The target was EMBRYO SURROUNDING FACTOR 1-like protein 2, a small, cysteine-rich protein from Arabidopsis thaliana. Its site spanned short strands and the loops beside them, where hydrophobic side chains lay next to exposed backbone.

Target sequence: RCVGSTIGRSSKIYIPLCFHNNCIHPFKDDCWCCLAAGTKKDWCWLEKDFPDAKELCMKTCTRKI

The starting design was a largely helical minibinder of 83 residues: SFRNFLANLRRRKDLLKSAVKSGRSDLSIREEIVVLETMRSMLRAGMKSAIETGEAEEGKSEYRELMREVNEMLASKRIEANN

Modelled complex:
Amino acid sequence: RCVGSTIGRSSKIYIPLCFHNNCIHPFKDDCWCCLAAGTKKDWCWLEKDFPDAKELCMKTCTRKI
Amino acid sequence: SFRNFLANLRRRKDLLKSAVKSGRSDLSIREEIVVLETMRSMLRAGMKSAIETGEAEEGKSEYRELMREVNEMLASKRIEANN
């Protein structure tokens, strides 16, 4: 059997649920947006309003949906 | 810009499509459906905002192509999830 300390490389491709994009209102601003939100309207956190926007997105945008 | 907004969404869609085609996506089928639904909703809201800001024409053709592709992937995934 193949047991032991073999360091296996993941064959899975990580799909980030949070991504950095232009905000929708306006496109000039920067946002961190959640792809796990579905049809909800609160997809994004404005970086200028939320200095920790990335961290907020990563905490809120979880795979438990 | 609206074009940049669309380019970033396409980049995310392409990553998901590539992972799904190779059987290597780290998301479940349900999670993939939610991601695609979110992209579709963001596309719709983005086009509405682009119309209001006068940016719609510059991104119209890419919006149409990306929406078509997202809808195709979503339809395929919903069939897969029901079988």

All structures, and the effects of all mutations, were predicted by computer rather than measured. In each round a script mutated the working design, meaning the best binder so far.

Round 1 combined p.Arg12Leu, p.Arg24Glu and p.Lys77Leu. In the binder, Arg12 of helix 1 lay against target Phe19 and Leu35, loop residue Arg24 hydrogen-bonded to the backbone of target Ser11 and Ile13, and Lys77 of helix 3 had no lasting contact. Predicted affinity was neither raised nor lowered, and the starting design stayed. Leu12 kept both partners, and Glu24 lost the Ser11 bond but still paired with Ile13, suggesting that neither positive charge was essential.

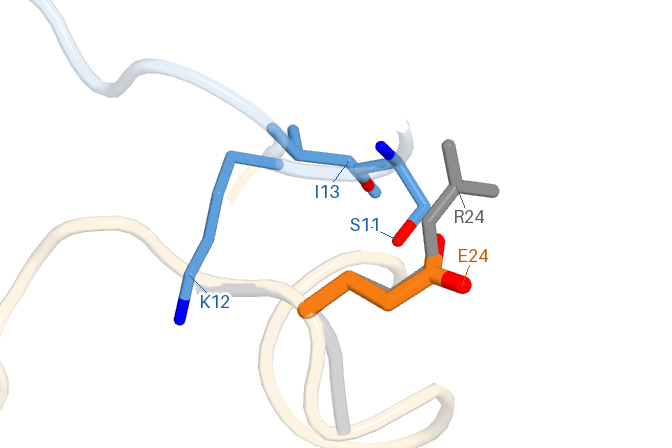
The binder's p.Arg24Glu is shown with the old side chain gray, the new one orange, and target Ser11, Lys12 and Ile13 blue. Dashes in these pictures mark polar contacts in a single prediction; the description keeps to bonds found in a majority of the models.

Round 2 tried p.Phe2Leu, p.Ala19Asp and p.Ser49His. Binder Phe2, in the N-terminal loop, touched target Phe27; Ala19, in helix 1, touched target Ile13; and Ser49, in helix 2, bonded to the backbone of target Ile24 beside His25 and Phe27. The modelled variant appeared to match the working design and was set aside. Leu2 kept its partner, Asp19 shifted to target Ile15, and His49 added a hydrogen bond to target His25, a gain perhaps offset by packing lost elsewhere.

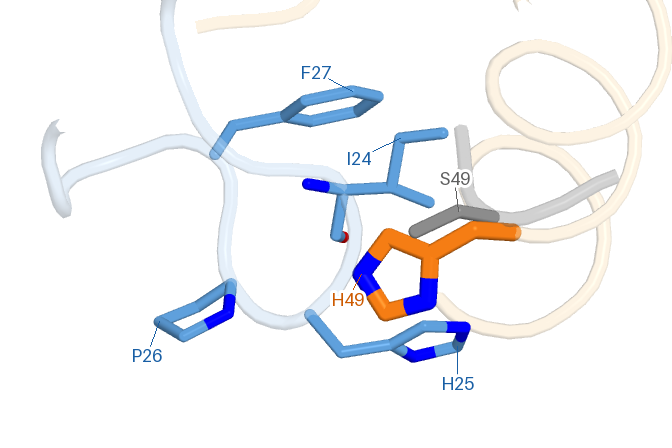
Mutation p.Ser49His is shown with target Ile24, His25, Pro26 and Phe27.

Round 3 paired p.Arg12Gln with p.Ser49Ala, replacing the arginine over target Phe19 and Leu35 and the serine bonded to target Ile24. The predicted interaction was essentially unaffected, and neither mutation was kept. Gln12 covered the same patch, while Ala49, lacking a hydroxyl, lost the bond but still met target His25 and Phe27. That hydrogen bond therefore seemed dispensable.

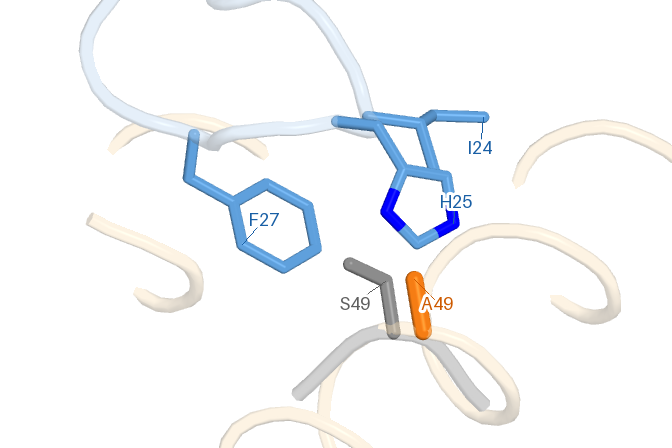
Mutation p.Ser49Ala is shown with target Ile24, His25 and Phe27.

Round 4 introduced p.Leu15Tyr and p.Val34Phe. Binder Leu15, in helix 1, rested on target Ile15, and Val34, in helix 2, on target Ala36 and Ile65. Computed affinity stayed about level, so the working design stood. Tyr15 kept the same neighbor and Phe34 also reached target Ala37 and Gly38. Both positions apparently had room for a ring without rewarding it.

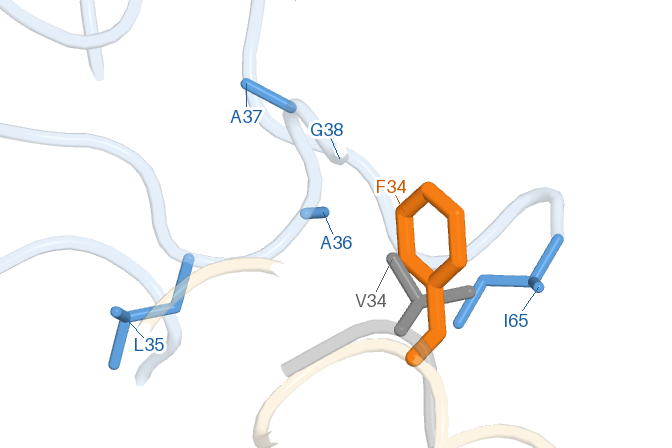
Mutation p.Val34Phe is shown with target Leu35 through Gly38 and Ile65.

Round 5 tested p.Ser1Ile and p.Ala45Tyr. Binder Ser1 grazed target Asn22 and Phe27, while Ala45, in helix 2, sat against target Ile24 and Trp43. With these in place, the binder was predicted to underperform the working design and was dropped. Ile1 reached target Phe27 and Lys28, and Tyr45 bonded to target His25, but binder Asn4 left target Asn22. A bulky ring in alanine's place may have shifted the fit, although the two mutations were not separated.

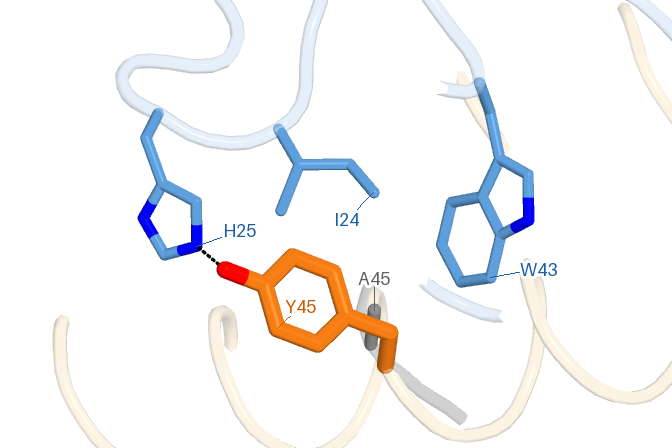
Mutation p.Ala45Tyr is shown with target Ile24, His25 and Trp43.

Round 6 brought p.Asn4Phe, p.Phe5Tyr and p.Val34Arg. Binder Asn4 and the Phe5 backbone bonded to target Asn22, Phe5 also covered target Ile24 and Phe27, and Val34 met target Ala36 and Ile65. The predicted interaction benefited, and all three mutations were carried forward. Phe4 only brushed target Asn22, Tyr5 spread onto target Asn21 and Asn22, and Arg34 bonded to the backbone of target Ala36. Arginine can pack with its stem while donating a hydrogen bond from its tip, which may have suited that loop, but no single mutation could be credited.

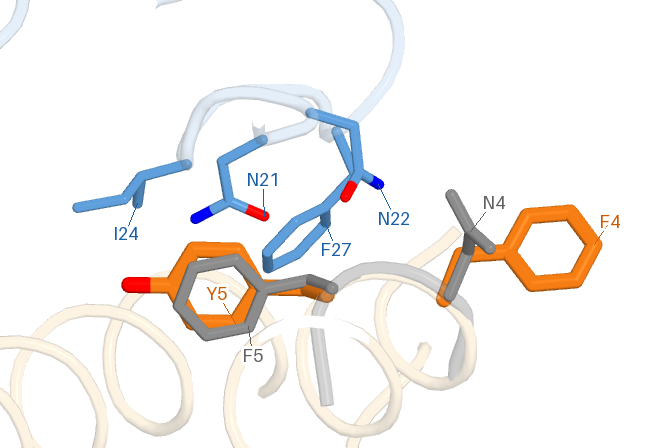
Mutations p.Phe5Tyr and p.Asn4Phe are shown with target Asn21, Asn22, Ile24 and Phe27.

Round 7 made p.Arg12Pro and p.Ser41Ala. Binder Arg12 still lay on target Phe19 and Leu35, and Ser41, in helix 2, skimmed target Gly38 and Thr39. Predicted affinity was slightly raised, and both mutations entered the working design. Pro12 kept the arginine's partners, as leucine and glutamine had, so this position seemed mainly to supply carbon for packing. Ala41 scarcely reached target Gly38, and the contacts did not explain the gain.

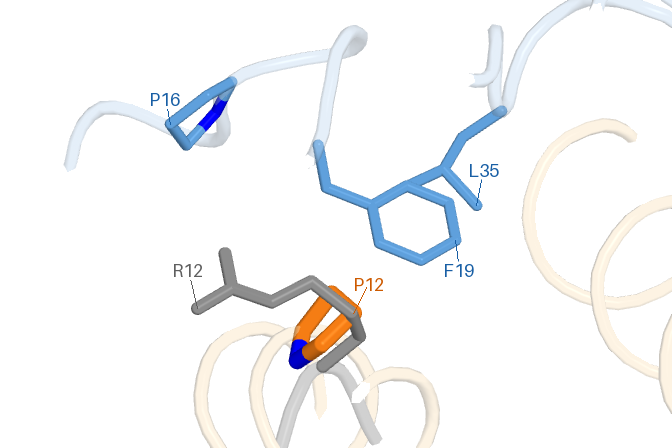
Mutation p.Arg12Pro is shown with target Pro16, Phe19 and Leu35.

Round 8 combined p.Arg3Lys, p.Ser22Glu and p.Val35Ile. Binder Arg3 had no regular partner, Ser22 grazed target Ile13, and Val35, in helix 2, pressed on target Leu35. The modelled binder fell short of the working design and was discarded. Ile35 also reached target Leu17, but binder Leu16 left target Ile15 and binder Asp26 lost its backbone pairing with target Ile13. The larger side chain may have nudged that target loop away.

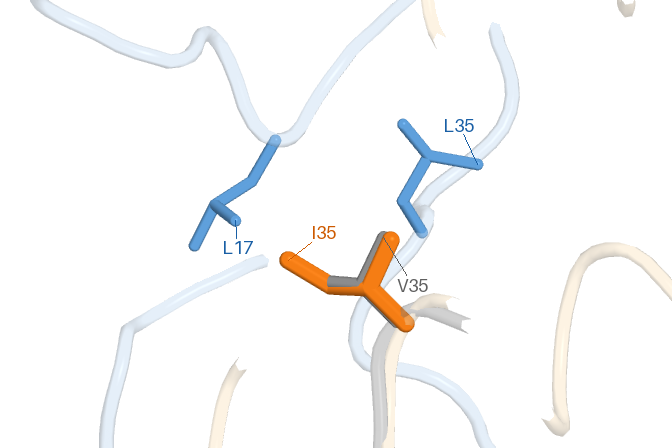
Mutation p.Val35Ile is shown with target Leu17 and Leu35.

Round 9 tried p.Tyr5Leu, p.Arg24Trp and p.Arg34Asn. Binder Tyr5 covered target Asn21, Asn22, Ile24 and Phe27, Arg24 held target Ser11 and Ile13, and Arg34 bonded to target Ala36. The predicted interaction suffered greatly, and none was kept. The variant could not be placed reliably on the target, so its contacts were unknown. Disturbing three separate parts of the interface at once may have been too much.

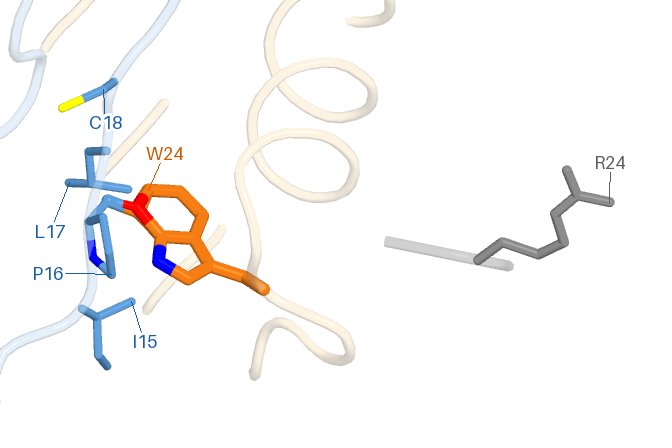
Mutation p.Arg24Trp is shown with target Ile15 through Cys18, the old binder laid onto the new pose.

Round 10 paired p.Val35Ile with p.Glu65Ser. Binder Val35 touched target Leu35, whereas Glu65, in helix 3, made no persistent contact. Computed affinity was slightly lowered, leaving the working design unchanged. As in round 8, Ile35 gained target Leu17 while binder Leu16 lost its packing and Asp26 its backbone pairing. The repeat alongside a different mutation suggested that isoleucine was a little too large here.

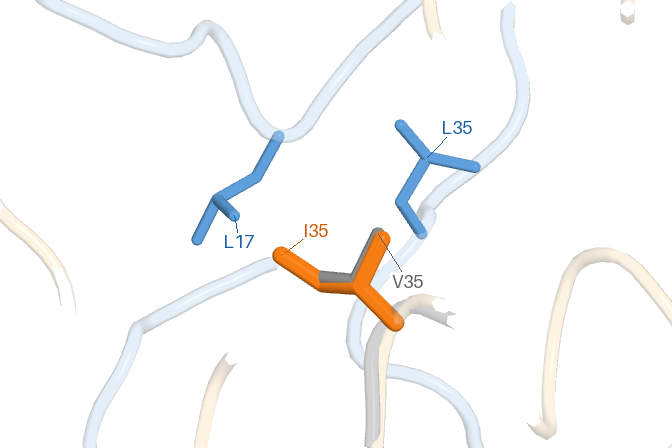
Target Leu17 and Leu35 are drawn beside the binder's p.Val35Ile.

Round 11 applied the reversions p.Tyr5Phe and p.Arg34Val. Binder Tyr5 lay over target Asn21, Asn22, Ile24 and Phe27, and Arg34 engaged target Ala36, Gly38 and Ile65. The variant was predicted to match the working design, which retained Tyr5 and Arg34. Phe5 kept most contacts, while Val34 touched only target Ala36. Thus the hydroxyl and arginine seemed unnecessary at this stage, hinting that Phe4 had mattered in round 6, though the background had since changed.

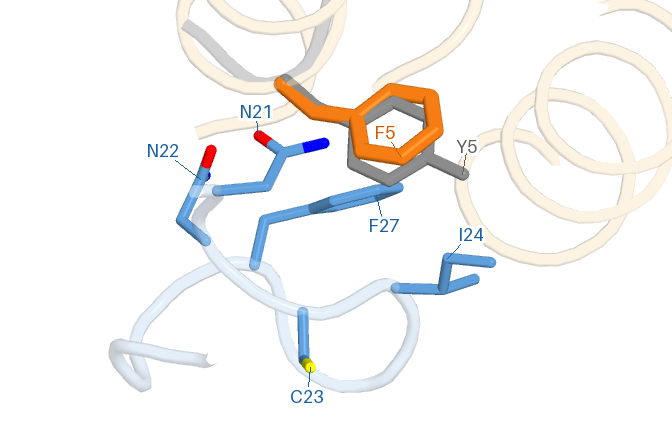
Mutation p.Tyr5Phe is shown with target Asn21 through Ile24 and Phe27.

Round 12 introduced p.Arg3Lys, p.Gly23Glu and p.Ala81Leu. Of these binder residues, only loop Gly23 touched the target, and then lightly, at Lys12. The computed interaction was about the same, and the mutations were left behind. Glu23 formed no salt bridge with that lysine, and Lys3 and Leu81 found no steady partners, which probably explained the lack of effect.

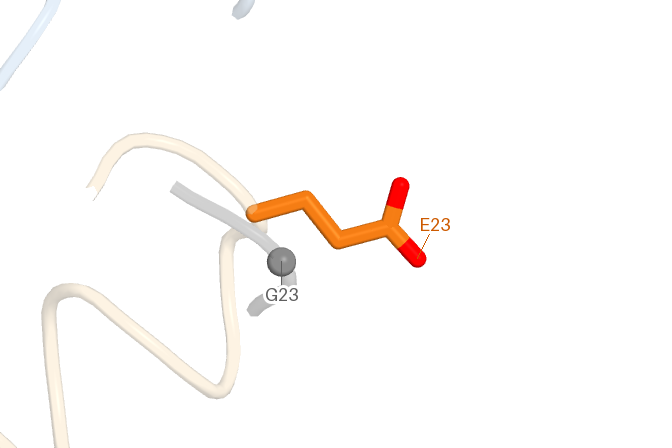
Mutation p.Gly23Glu is shown with no target residue near enough to draw.

Round 13 tested p.Leu15Ile, p.Ile29Val and p.Thr53Ile. Binder Leu15 rested on target Ile15; in helix 2, Ile29 had no stable contact and Thr53 brushed target Pro26 and Phe27. Predicted affinity was raised, and this became the working design. Binder Ile15 made only glancing contacts and Val29 no steady ones, but Ile53 settled on target His25 while Phe2 moved from target Phe27 to Ile24. Replacing threonine's hydroxyl with hydrocarbon plausibly improved packing there, though that mutation was not tried alone.

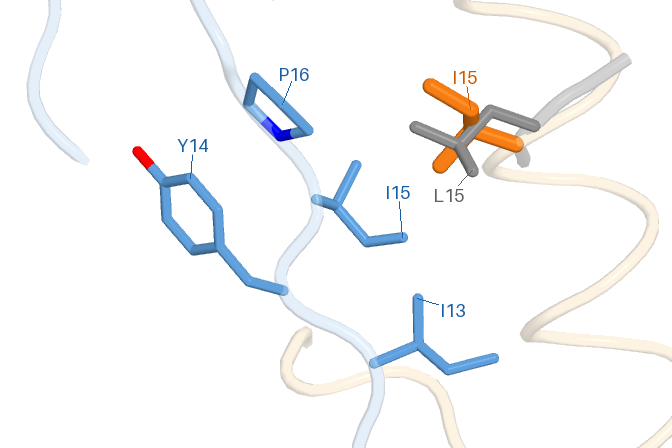
Mutation p.Leu15Ile is shown with target Ile13, Tyr14, Ile15 and Pro16.

Round 14 made p.Leu6Gln and p.Asn8Tyr in the binder's N-terminal loop. Both old residues lay on target Phe19, and Asn8 also hydrogen-bonded to target His20 and Asn21. The binder was predicted to fall far below the working design and was rejected. The Gln6 backbone now paired with target Ile24, and the Tyr8 backbone with target Asn22, its ring meeting target Phe27. The loop seemed to have slid along the strand, perhaps because it had lost both a hydrophobic anchor and a compact polar side chain.

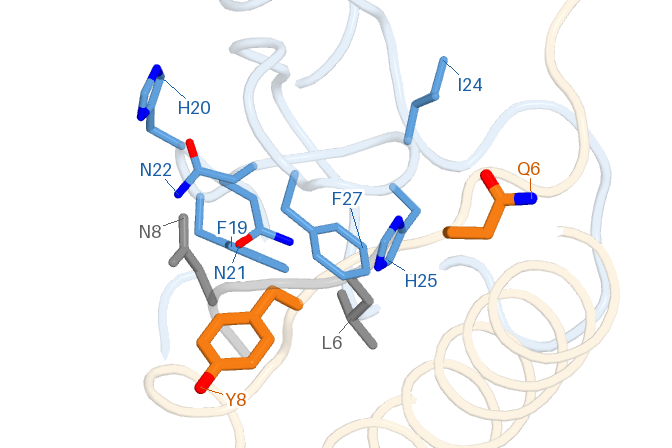
Mutations p.Asn8Tyr and p.Leu6Gln are shown with target Phe19 through Asn22, Ile24, His25 and Phe27.

Round 15 combined p.Ile15Glu, p.Ala41Ser and p.Ile53Thr. Binder Ile15 skimmed target Ile13 through Pro16, Ala41 now sat on target Trp43, and Ile53 on target His25. The predicted interaction suffered heavily, so the working design stayed. All three replacements made only faint contact, and binder Leu16 lost target Ile15. Polar groups are costly to strip of water, and these probably gained too little in return.

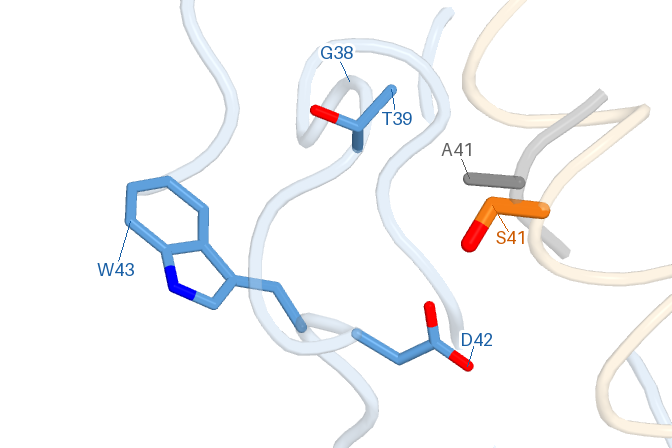
Mutation p.Ala41Ser is shown with target Gly38, Thr39, Asp42 and Trp43.

Round 16 paired p.Arg34Val with p.Ala41Ser. Binder Arg34 bonded to the backbone of target Ala36 and Ala37, and Ala41 touched target Trp43. Computed affinity was lowered, and neither was adopted. Val34 lost those bonds and met only target Ile65, while Ser41 stayed on the tryptophan. Since valine had been tolerated in round 11, either serine suited the ring less well or the arginine had become more important.

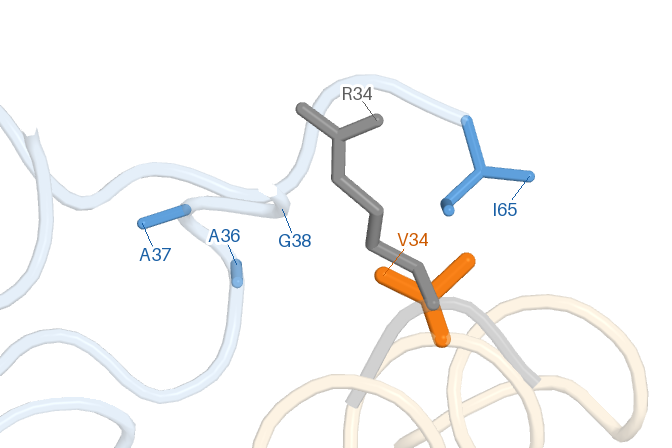
Mutation p.Arg34Val is shown with target Ala36, Ala37, Gly38 and Ile65.

Round 17 tried p.Arg24Met and p.Leu27Tyr. In the loop between helices 1 and 2, binder Arg24 bonded to target Ser11 and Ile13, and Leu27 lay against target Ile15 and Arg63. The modelled variant underperformed the working design by a wide margin and was dropped. Met24 kept target Ile13 but lost Ser11, while Tyr27 reached target Leu17 and bonded to the backbone of target Ile15, which binder Leu16 no longer touched. Losing the Ser11 bond had been tolerated in round 1, so crowding by tyrosine was a plausible cause.

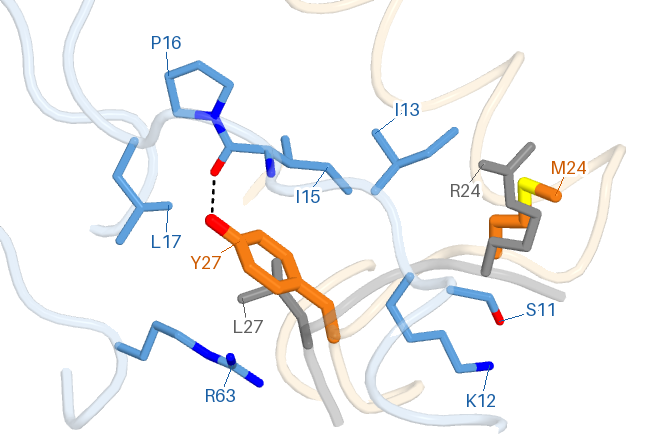
Mutations p.Arg24Met and p.Leu27Tyr are shown with target residues including Ser11, Ile13, Ile15, Leu17 and Arg63.

The best design overall came from round 13 and was predicted to bind far better than the start, with a confidently modelled interface. It carried p.Asn4Phe, p.Phe5Tyr, p.Arg12Pro, p.Leu15Ile, p.Ile29Val, p.Val34Arg, p.Ser41Ala and p.Thr53Ile.

Final sequence: SFRFYLANLRRPKDILKSAVKSGRSDLSVREEIRVLETMRAMLRAGMKSAIEIGEAEEGKSEYRELMREVNEMLASKRIEANN

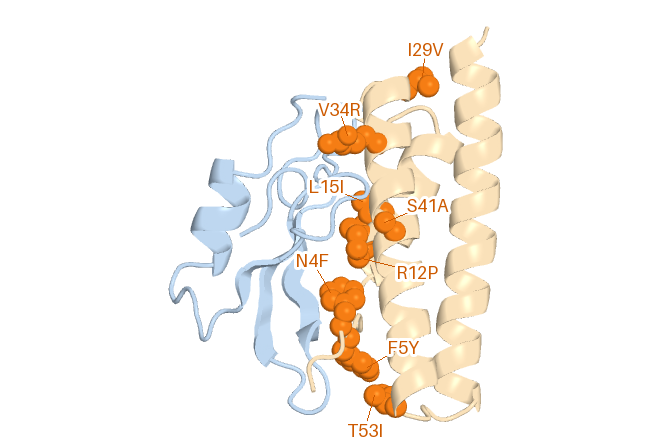
The whole final complex is shown with the target pale blue, the binder pale orange, and side chains that differ from the start as orange spheres.

The predictions favored a binder that hydrogen-bonded along the target's backbone and covered the hydrophobic patches beside it. In the N-terminal loop, that meant aromatic Phe4 on target Trp43 and Cys44, an aromatic residue at position 5 along target Asn22 to His25, and compact, polar Asn8 at target His20 and Asn21. Nonpolar Leu6, Leu9, Pro12 and Met42 of the binder surrounded target Phe19. The backbone of binder positions 24 and 26 paired with target Ile13, with leucines at 16 and 27 covering target Ile15.

Along helix 2, the favored design placed Glu31 in a salt bridge with target Arg63, the hydrogen-bond donors Arg34 and Thr38 against the target's Leu35 to Gly38 backbone, and Val35 and Met39 on target Leu35. Small alanines at 41 and 45 faced target Trp43, and hydrophobic Ile53 met target His25. Although mutations always came in groups, the predictions argued against extra bulk at binder positions 8, 27, 35 and 45, and against polar replacements at 6, 41 and 53 or a negative charge at 15. An added contact was of little apparent use when it came at the expense of an existing one.